Reshaping a nanobody against the chaperone PapD

The target is PapD, a chaperone that helps assemble P pili in Enterobacteriaceae.

Target sequence: MPAYAGFSLGQTRVIYNESDRQSTVRLINSGKDDYYLVQSWINQTENENSPRANNFIITPPVFKFLPDSENTLLIKALNENFPSDRESLYYLNVKAIPATDTSTKNKITFATKSVIKLIYRPKALNAQDAANAWRKLEITAQPGKVTLRNPTPYYINIGVLMVNGRSEKISYAPPFGEYTVTLKDNARVSSVEYNVISDFGGASELHKVKL

Starting nanobody: QVQLQESGGGLVQAGGSLRLSCAASGRTSSIVLTGWYRQAPGKEREFVATISKAGYTAYADSVKGRFTISRDNAKNTVYLQMNSLKPEDTAVYYCAALQWRKGRTPPFGDRDYAYWGQGTQVTVSS

This is the structural model for those sequences.
Amino acid sequence: MPAYAGFSLGQTRVIYNESDRQSTVRLINSGKDDYYLVQSWINQTENENSPRANNFIITPPVFKFLPDSENTLLIKALNENFPSDRESLYYLNVKAIPATDTSTKNKITFATKSVIKLIYRPKALNAQDAANAWRKLEITAQPGKVTLRNPTPYYINIGVLMVNGRSEKISYAPPFGEYTVTLKDNARVSSVEYNVISDFGGASELHKVKL
Amino acid sequence: QVQLQESGGGLVQAGGSLRLSCAASGRTSSIVLTGWYRQAPGKEREFVATISKAGYTAYADSVKGRFTISRDNAKNTVYLQMNSLKPEDTAVYYCAALQWRKGRTPPFGDRDYAYWGQGTQVTVSS
Repeated sequence: MPAYAGFSLGQTRVIYNESDRQSTVRLINSGKDDYYLVQSWINQTENENSPRANNFIITPPVFKFLPDSENTLLIKALNENFPSDRESLYYLNVKAIPATDTSTKNKITFATKSVIKLIYRPKALNAQDAANAWRKLEITAQPGKVTLRNPTPYYINIGVLMVNGRSEKISYAPPFGEYTVTLKDNARVSSVEYNVISDFGGASELHKVKL
Repeated sequence: QVQLQESGGGLVQAGGSLRLSCAASGRTSSIVLTGWYRQAPGKEREFVATISKAGYTAYADSVKGRFTISRDNAKNTVYLQMNSLKPEDTAVYYCAALQWRKGRTPPFGDRDYAYWGQGTQVTVSS
């Protein structure tokens, strides 16, 4: 995020519990003079060109965000075909466009875009099992490759994955899925460590994988 | 390829019990999730219960506390113990199996199951 953040979100992810029938996201404008035009939408993937997720409604989708104020986005899932037996992942996009001064004489003005995970949790699943799902993550290694298999119905959100002491990019292990990390060389894998990000955005300690 | 064979259906009086079995054969090591779905006359197929390779279970609200899903890995068989049966449980029960998934897919409940059994009829009389 740019250093001009009068605008912020009150959370780093959203867990949409089916049983609650709605979720909220707090927005904060702590700027004294800065107005924003705020646009919010939900996408199927993290990618910039992602299709929209038409199975949610977000209210308001557009509003003028006054200085020194807070607002709340309301997210409702439509009665669509969400899986009952696993979590689903979407991405909440919130774009804040400064509107207080069109002049560039005294400052540089940037639109800020936040993209956070939106996880739909059906009522057959629960938060306690979600928090413990990482314990079931299956990790195997081959020369030049590490494979993660998630045999649980929950997203296992990865903070950092360290292979032979080097950080590898991975955001999550999806429910019932597998993902292979290919290393730059064909080196024997001697160590794997990772941590997980909770529903509340906190990172766990690093977990050492027994190879 | 995987083949699923259901058994254990039948006619039972309300309050009774049945145990359904789903025997898997073929390349069963690729299966990460096995589940039971049911379809009553004139209704859409609905989720009943699942058991993952890691032992996680999930149940529909309508069967929670009455049905128990379990797995015998040695026999490659998943069971659904159905207790306190009600006339509303009358349906064809299908076993379904999901293989390990790669990448991201749209969230389609029963549509991403690769293998389905033929179904077994459960009839609960009042």

The site on PapD is made largely of loops, around Asp85, Pro151 and Tyr172, together with a strand running from Phe176 to Tyr179. All structures and binding effects here are computed, not measured. Residues are numbered sequentially along each chain, not by an antibody scheme. Each mutant is built from, and compared with, the incumbent, the best design so far.

What does T50K do in CDR2?

Result: It is predicted to be very harmful. The binder's Thr50 rests against PapD's Asp85, and with lysine no reliable complex emerges. Although the charges are complementary, the long side chain may lack room.

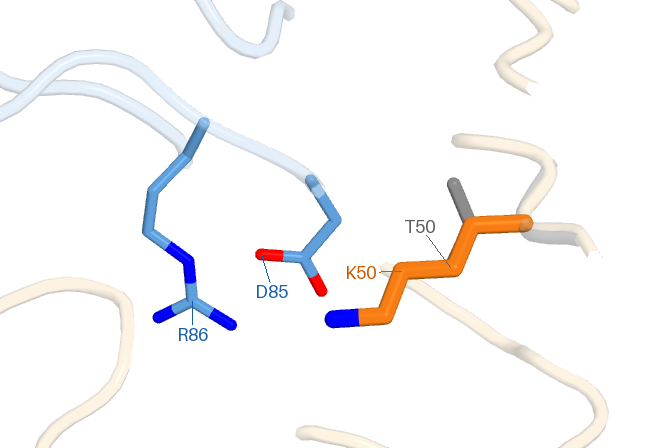
T50K near target Asp85 and Arg86, with the old side chain gray, the new one orange and target residues blue. The close-ups each come from a single predicted structure, whose polar contacts are dashed; the text counts only contacts that most of the models share.

How does W100E/R104V fare in CDR3?

Result: Predicted binding is greatly reduced. The binder's Trp100 covers target Arg149, Asn150, Pro151, Phe176 and Gly177, while its Arg104 hydrogen-bonds to target Tyr172. The mutant cannot be placed with confidence. Losing the broad indole ring is a plausible cause, but the swaps are not separated.

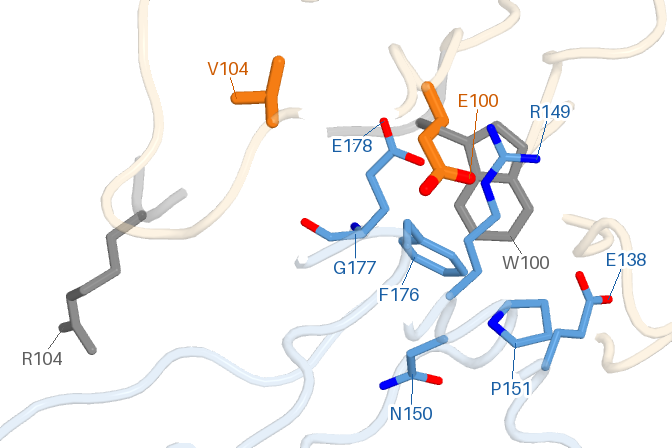
W100E/R104V, with target residues including Arg149, Pro151 and Phe176.

What about R104F/R111K in the same loop?

Result: The modelled interface improves, and this mutant becomes the incumbent. Phe104 gives up arginine's hydrogen bond but lies against target Tyr172, Pro174 and Tyr179, a ring-rich patch that should suit an aromatic group. The binder's Gly103 gains a backbone hydrogen bond to target Glu178, while its Thr50 leaves Asp85. Position 111 has no lasting contact before or after, so R104F is the likelier contributor, though it is not isolated.

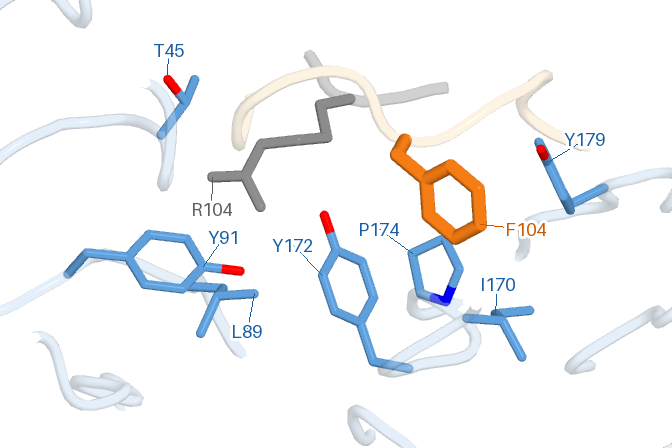
R104F beside target Tyr172, Pro174 and Tyr179.

What follows from R101Y/G109L in CDR3?

Result: The pair is expected to hurt badly. The binder's Arg101 pairs its backbone with target Phe176 and Glu178, despite sitting near the like-charged Arg86. Its Gly109 grazes target Pro83 and Arg86. Tyrosine removes the charge, yet no convincing complex forms, perhaps because the loop cannot accommodate the new shapes.

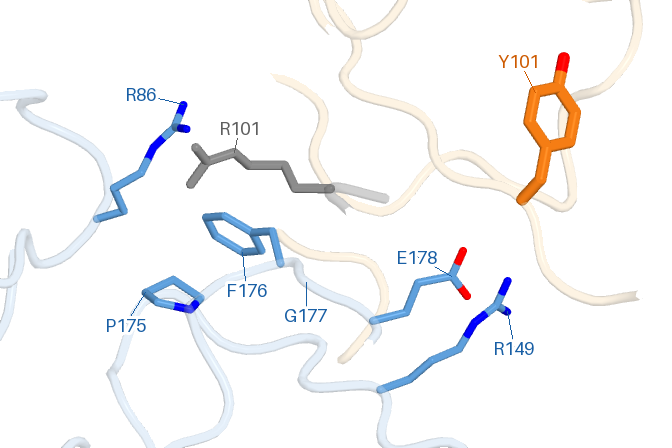
R101Y near target Arg86, Phe176 and Glu178.

How does CDR3 take R101P/F104K?

Result: This mutant scores far below the incumbent, and its placement is uncertain. Proline lacks an amide hydrogen, which could disrupt backbone pairing with target Phe176 and Glu178. Lysine also removes the ring that meets target Tyr172, Pro174 and Tyr179. Either swap could be responsible.

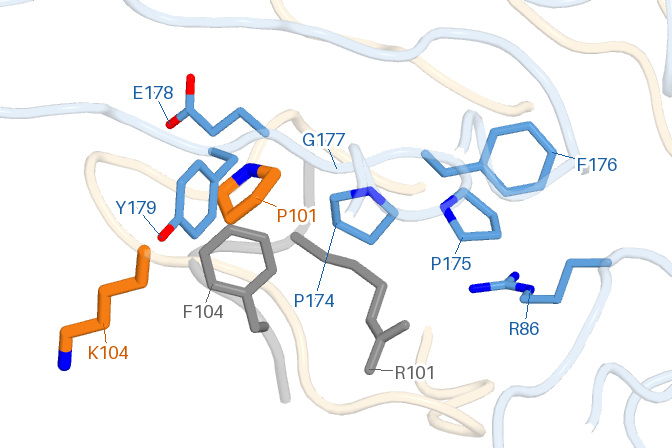
R101P/F104K with target Arg86 and Pro174 through Tyr179.

What happens with Y56T in CDR2?

Result: The modelled interface deteriorates severely. The binder's Tyr56 spans target Asp129, Lys136, Thr152, Pro153 and Tyr154, and with threonine there is no dependable binding geometry. The short, branched side chain probably cannot bridge this stretch between helix and loop.

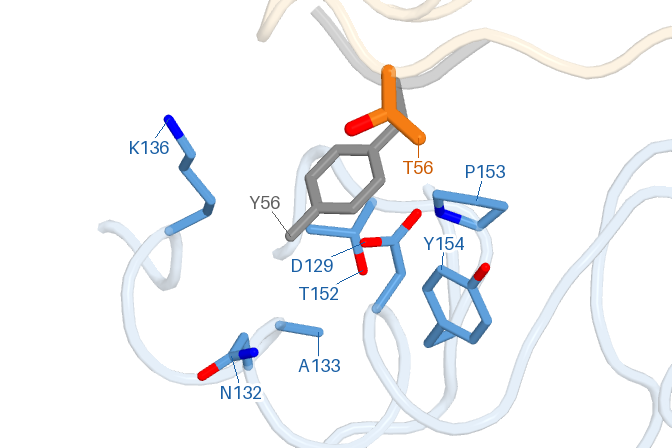
Y56T among target Asp129, Lys136, Pro153 and Tyr154.

And R101P/P107G in CDR3?

Result: Predicted binding falls steeply. The incumbent has Arg101 bonded to the target strand and Pro107 against target Ser88, whereas the mutant has no well-defined position. The new proline may disturb the strand pairing, and glycine may loosen the loop.

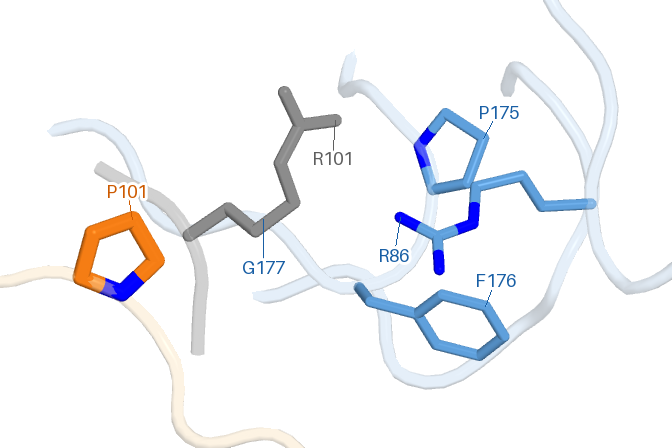
R101P near target Arg86, Pro175, Phe176 and Gly177.

Where does F104S/P107G lead?

Result: It is predicted to be strongly harmful. Neither new residue keeps a stable contact, so position 104 releases the target's Tyr172 patch and position 107 releases its Ser88. The binder also loses contacts with target Lys136 and the hydrogen bond from its Tyr113 to Asp85. New contacts, from binder Ser52 to Phe176 and binder Ala58 to Asp85, apparently do not compensate.

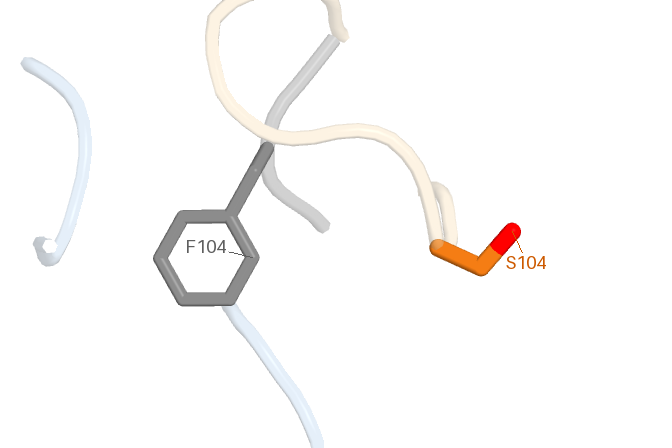
F104S, with no target residue near enough to draw.

What is the effect of S52Y/D112W, across CDR2 and CDR3?

Result: These swaps are expected to hurt greatly. The binder's Ser52 hydrogen-bonds to the backbone of target Pro151, and its Asp112 forms a salt bridge with target Arg86. No credible complex remains, possibly because large rings crowd places suited to small polar groups.

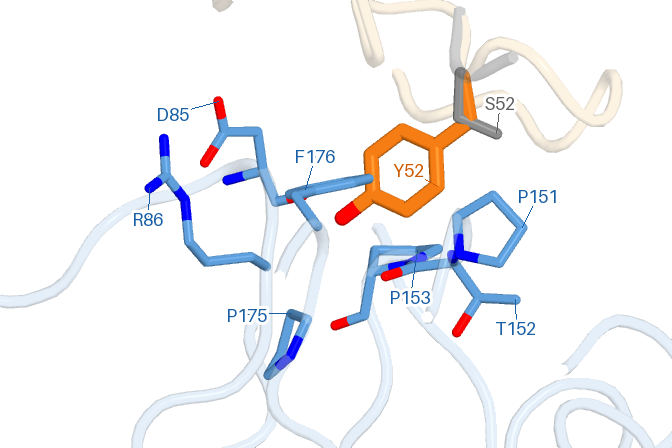
S52Y near target Asp85, Pro151 and Phe176.

What does F108K bring to CDR3?

Result: Predicted binding is improved, and the swap is carried forward. Phe108 only brushes target Pro83 and Arg86, and Lys108 brushes Pro83 alone. Elsewhere, the binder's Thr50 regains Asp85, its Ser52 meets Phe176 and its Phe104 backbone hydrogen-bonds to Tyr172, while its Gly103 loses the bond to Glu178. The benefit may be indirect, with lysine better suited to a position at the interface's edge.

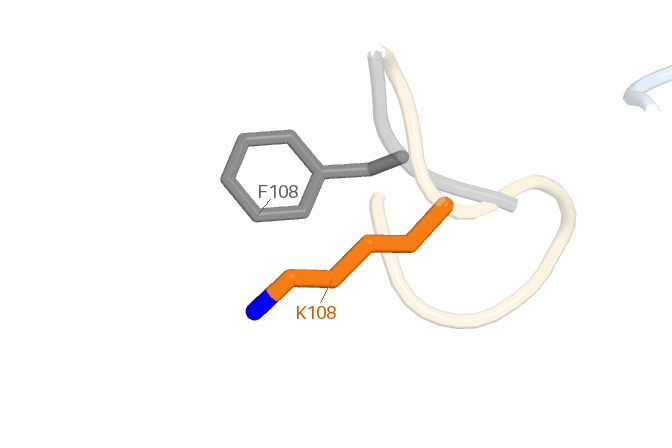
F108K, with no target residue within drawing range.

How does Q99E/D110L, also in CDR3, compare?

Result: It scores above the incumbent and replaces it. Position 99 skims target Phe176 either way, and position 110 has no persistent contact. The binder's Leu33 and Phe47 gain contacts with target Asp85 and Ala124, respectively. Its Thr50 and Asp61 stop packing against Asp85 and Lys123, and the Phe104 hydrogen bond goes. These shifts do not clearly explain the gain.

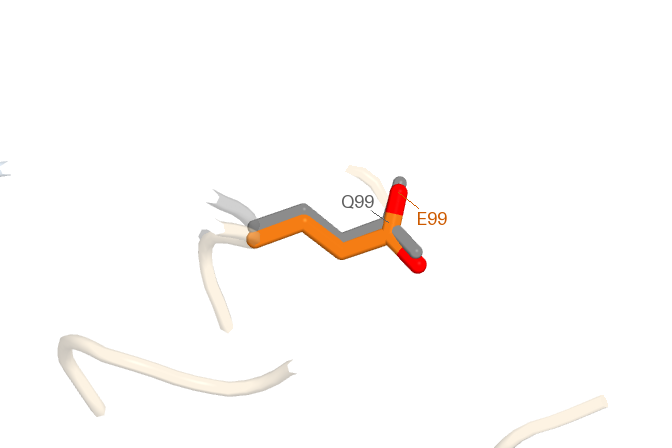
Q99E, with no target residue close enough to show.

What comes of A58F in CDR2?

Result: Predicted binding is sharply reduced. Ala58 lightly touches target Ala124 and Leu125, whereas phenylalanine presses on Asp85, Leu125 and Pro153. The binder's Trp100 gains target Glu178, but its Leu33 loses Asp85 and its Phe47 loses both Asp85 and Ala124. The ring seems to make its contacts at its neighbours' expense.

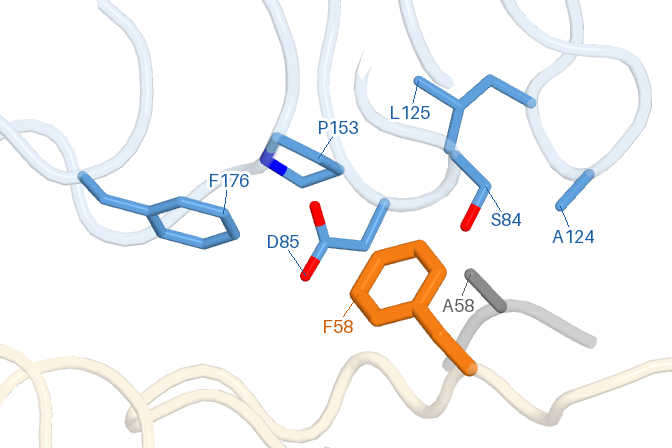
A58F among target Asp85, Ala124, Leu125 and Pro153.

What about Y56H/P107V, in CDR2 and CDR3?

Result: The modelled interface deteriorates greatly. His56 keeps target Asp129, Thr152 and Pro153 but misses Lys136 and Tyr154. Val107 keeps target Pro83 and Arg86 but misses Ser88. The binder's Arg101 no longer sits near Arg86, yet the lost packing probably outweighs that relief. The loss at position 56 echoes Y56T, although valine may share the blame.

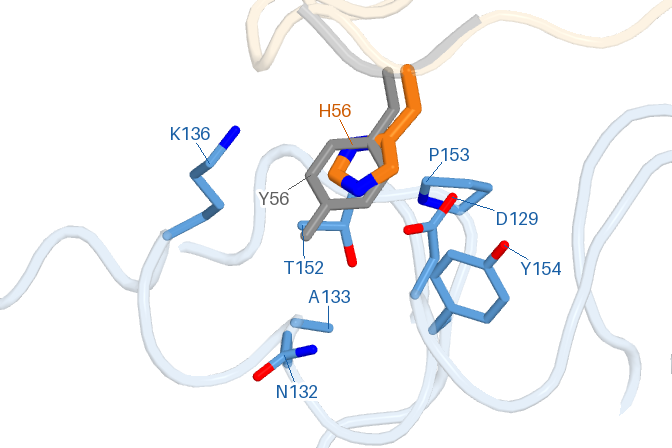
Y56H with target Asp129, Lys136, Pro153 and Tyr154.

How do the same two loops respond to S52M/W100E?

Result: The mutant scores far below the incumbent, with no trustworthy placement. Methionine lacks the hydroxyl with which Ser52 can bond to target Pro151. Glutamate replaces the broad ring over target Arg149, Pro151 and Phe176 with a smaller, charged group. Either loss could matter.

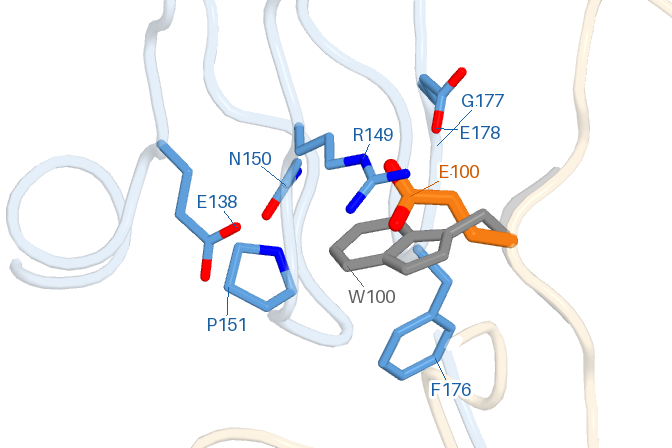
W100E near target Arg149, Pro151 and Phe176.

What does R101Y do alone?

Result: It is predicted to be harmful, though less so than R101Y/G109L on an earlier incumbent. Tyr101 keeps the backbone bonds to target Phe176 and Glu178, touches Gly177 and removes the like charge near Arg86. The binder's Thr50, Ala58 and Asp61 gain contacts, while its Leu33, Phe47 and Ser52 lose some. The contacts leave the decline unexplained.

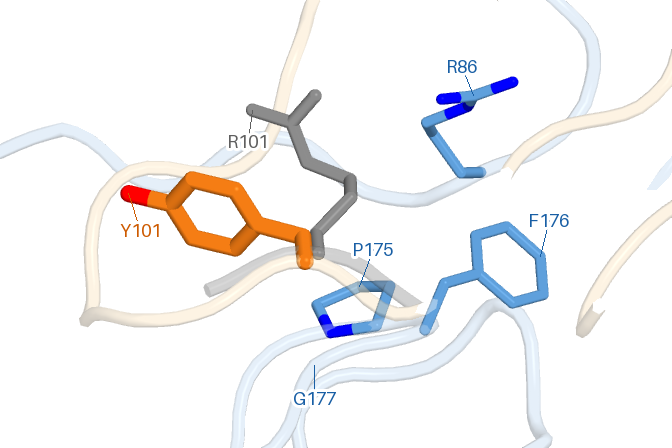
R101Y beside target Arg86, Pro175, Phe176 and Gly177.

The best design overall carries Q99E/R104F/F108K/D110L/R111K, and its predicted binding is much improved over the start, with a confidently modelled interface.

Final sequence: QVQLQESGGGLVQAGGSLRLSCAASGRTSSIVLTGWYRQAPGKEREFVATISKAGYTAYADSVKGRFTISRDNAKNTVYLQMNSLKPEDTAVYYCAALEWRKGFTPPKGLKDYAYWGQGTQVTVSS

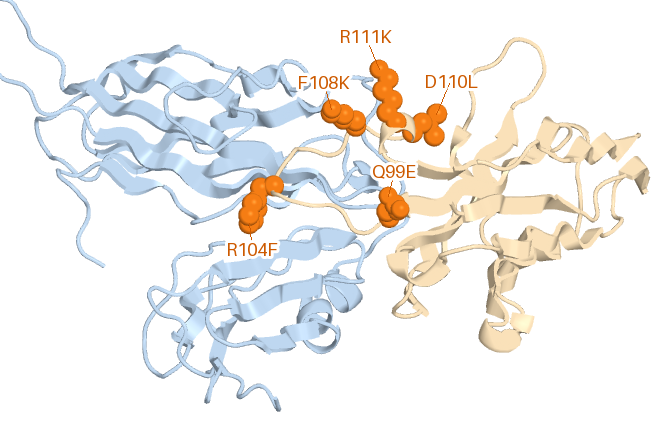
The final complex, with PapD pale blue, the nanobody pale orange and the changed side chains as orange spheres.

What does PapD want from a binder?

The predictions favor large aromatic side chains on the binder: Tyr56 between target Lys136 and Tyr154, Trp100 across target Pro151 and Phe176, and Phe104 against target Tyr172, Pro174 and Tyr179. Of these, only Tyr56 is tested by a single swap. They also favor keeping the binder's polar contacts, with Tyr37 and Tyr113 bonded to Asp85, an acidic Asp112 facing Arg86, a small Ser52 at Pro151 and the Arg101 backbone paired with the target strand. Within CDR3, the preferred designs have arginine at 101, proline at 107 and lysine at 108.

The predictions argue against lysine at binder position 50, bulk at 58, a smaller residue at 56 and tyrosine at 101. Paired swaps also caution against bulk at 52, glutamate at 100 and proline at 101. An opposite charge nearby or extra local contact is not enough to improve predicted binding.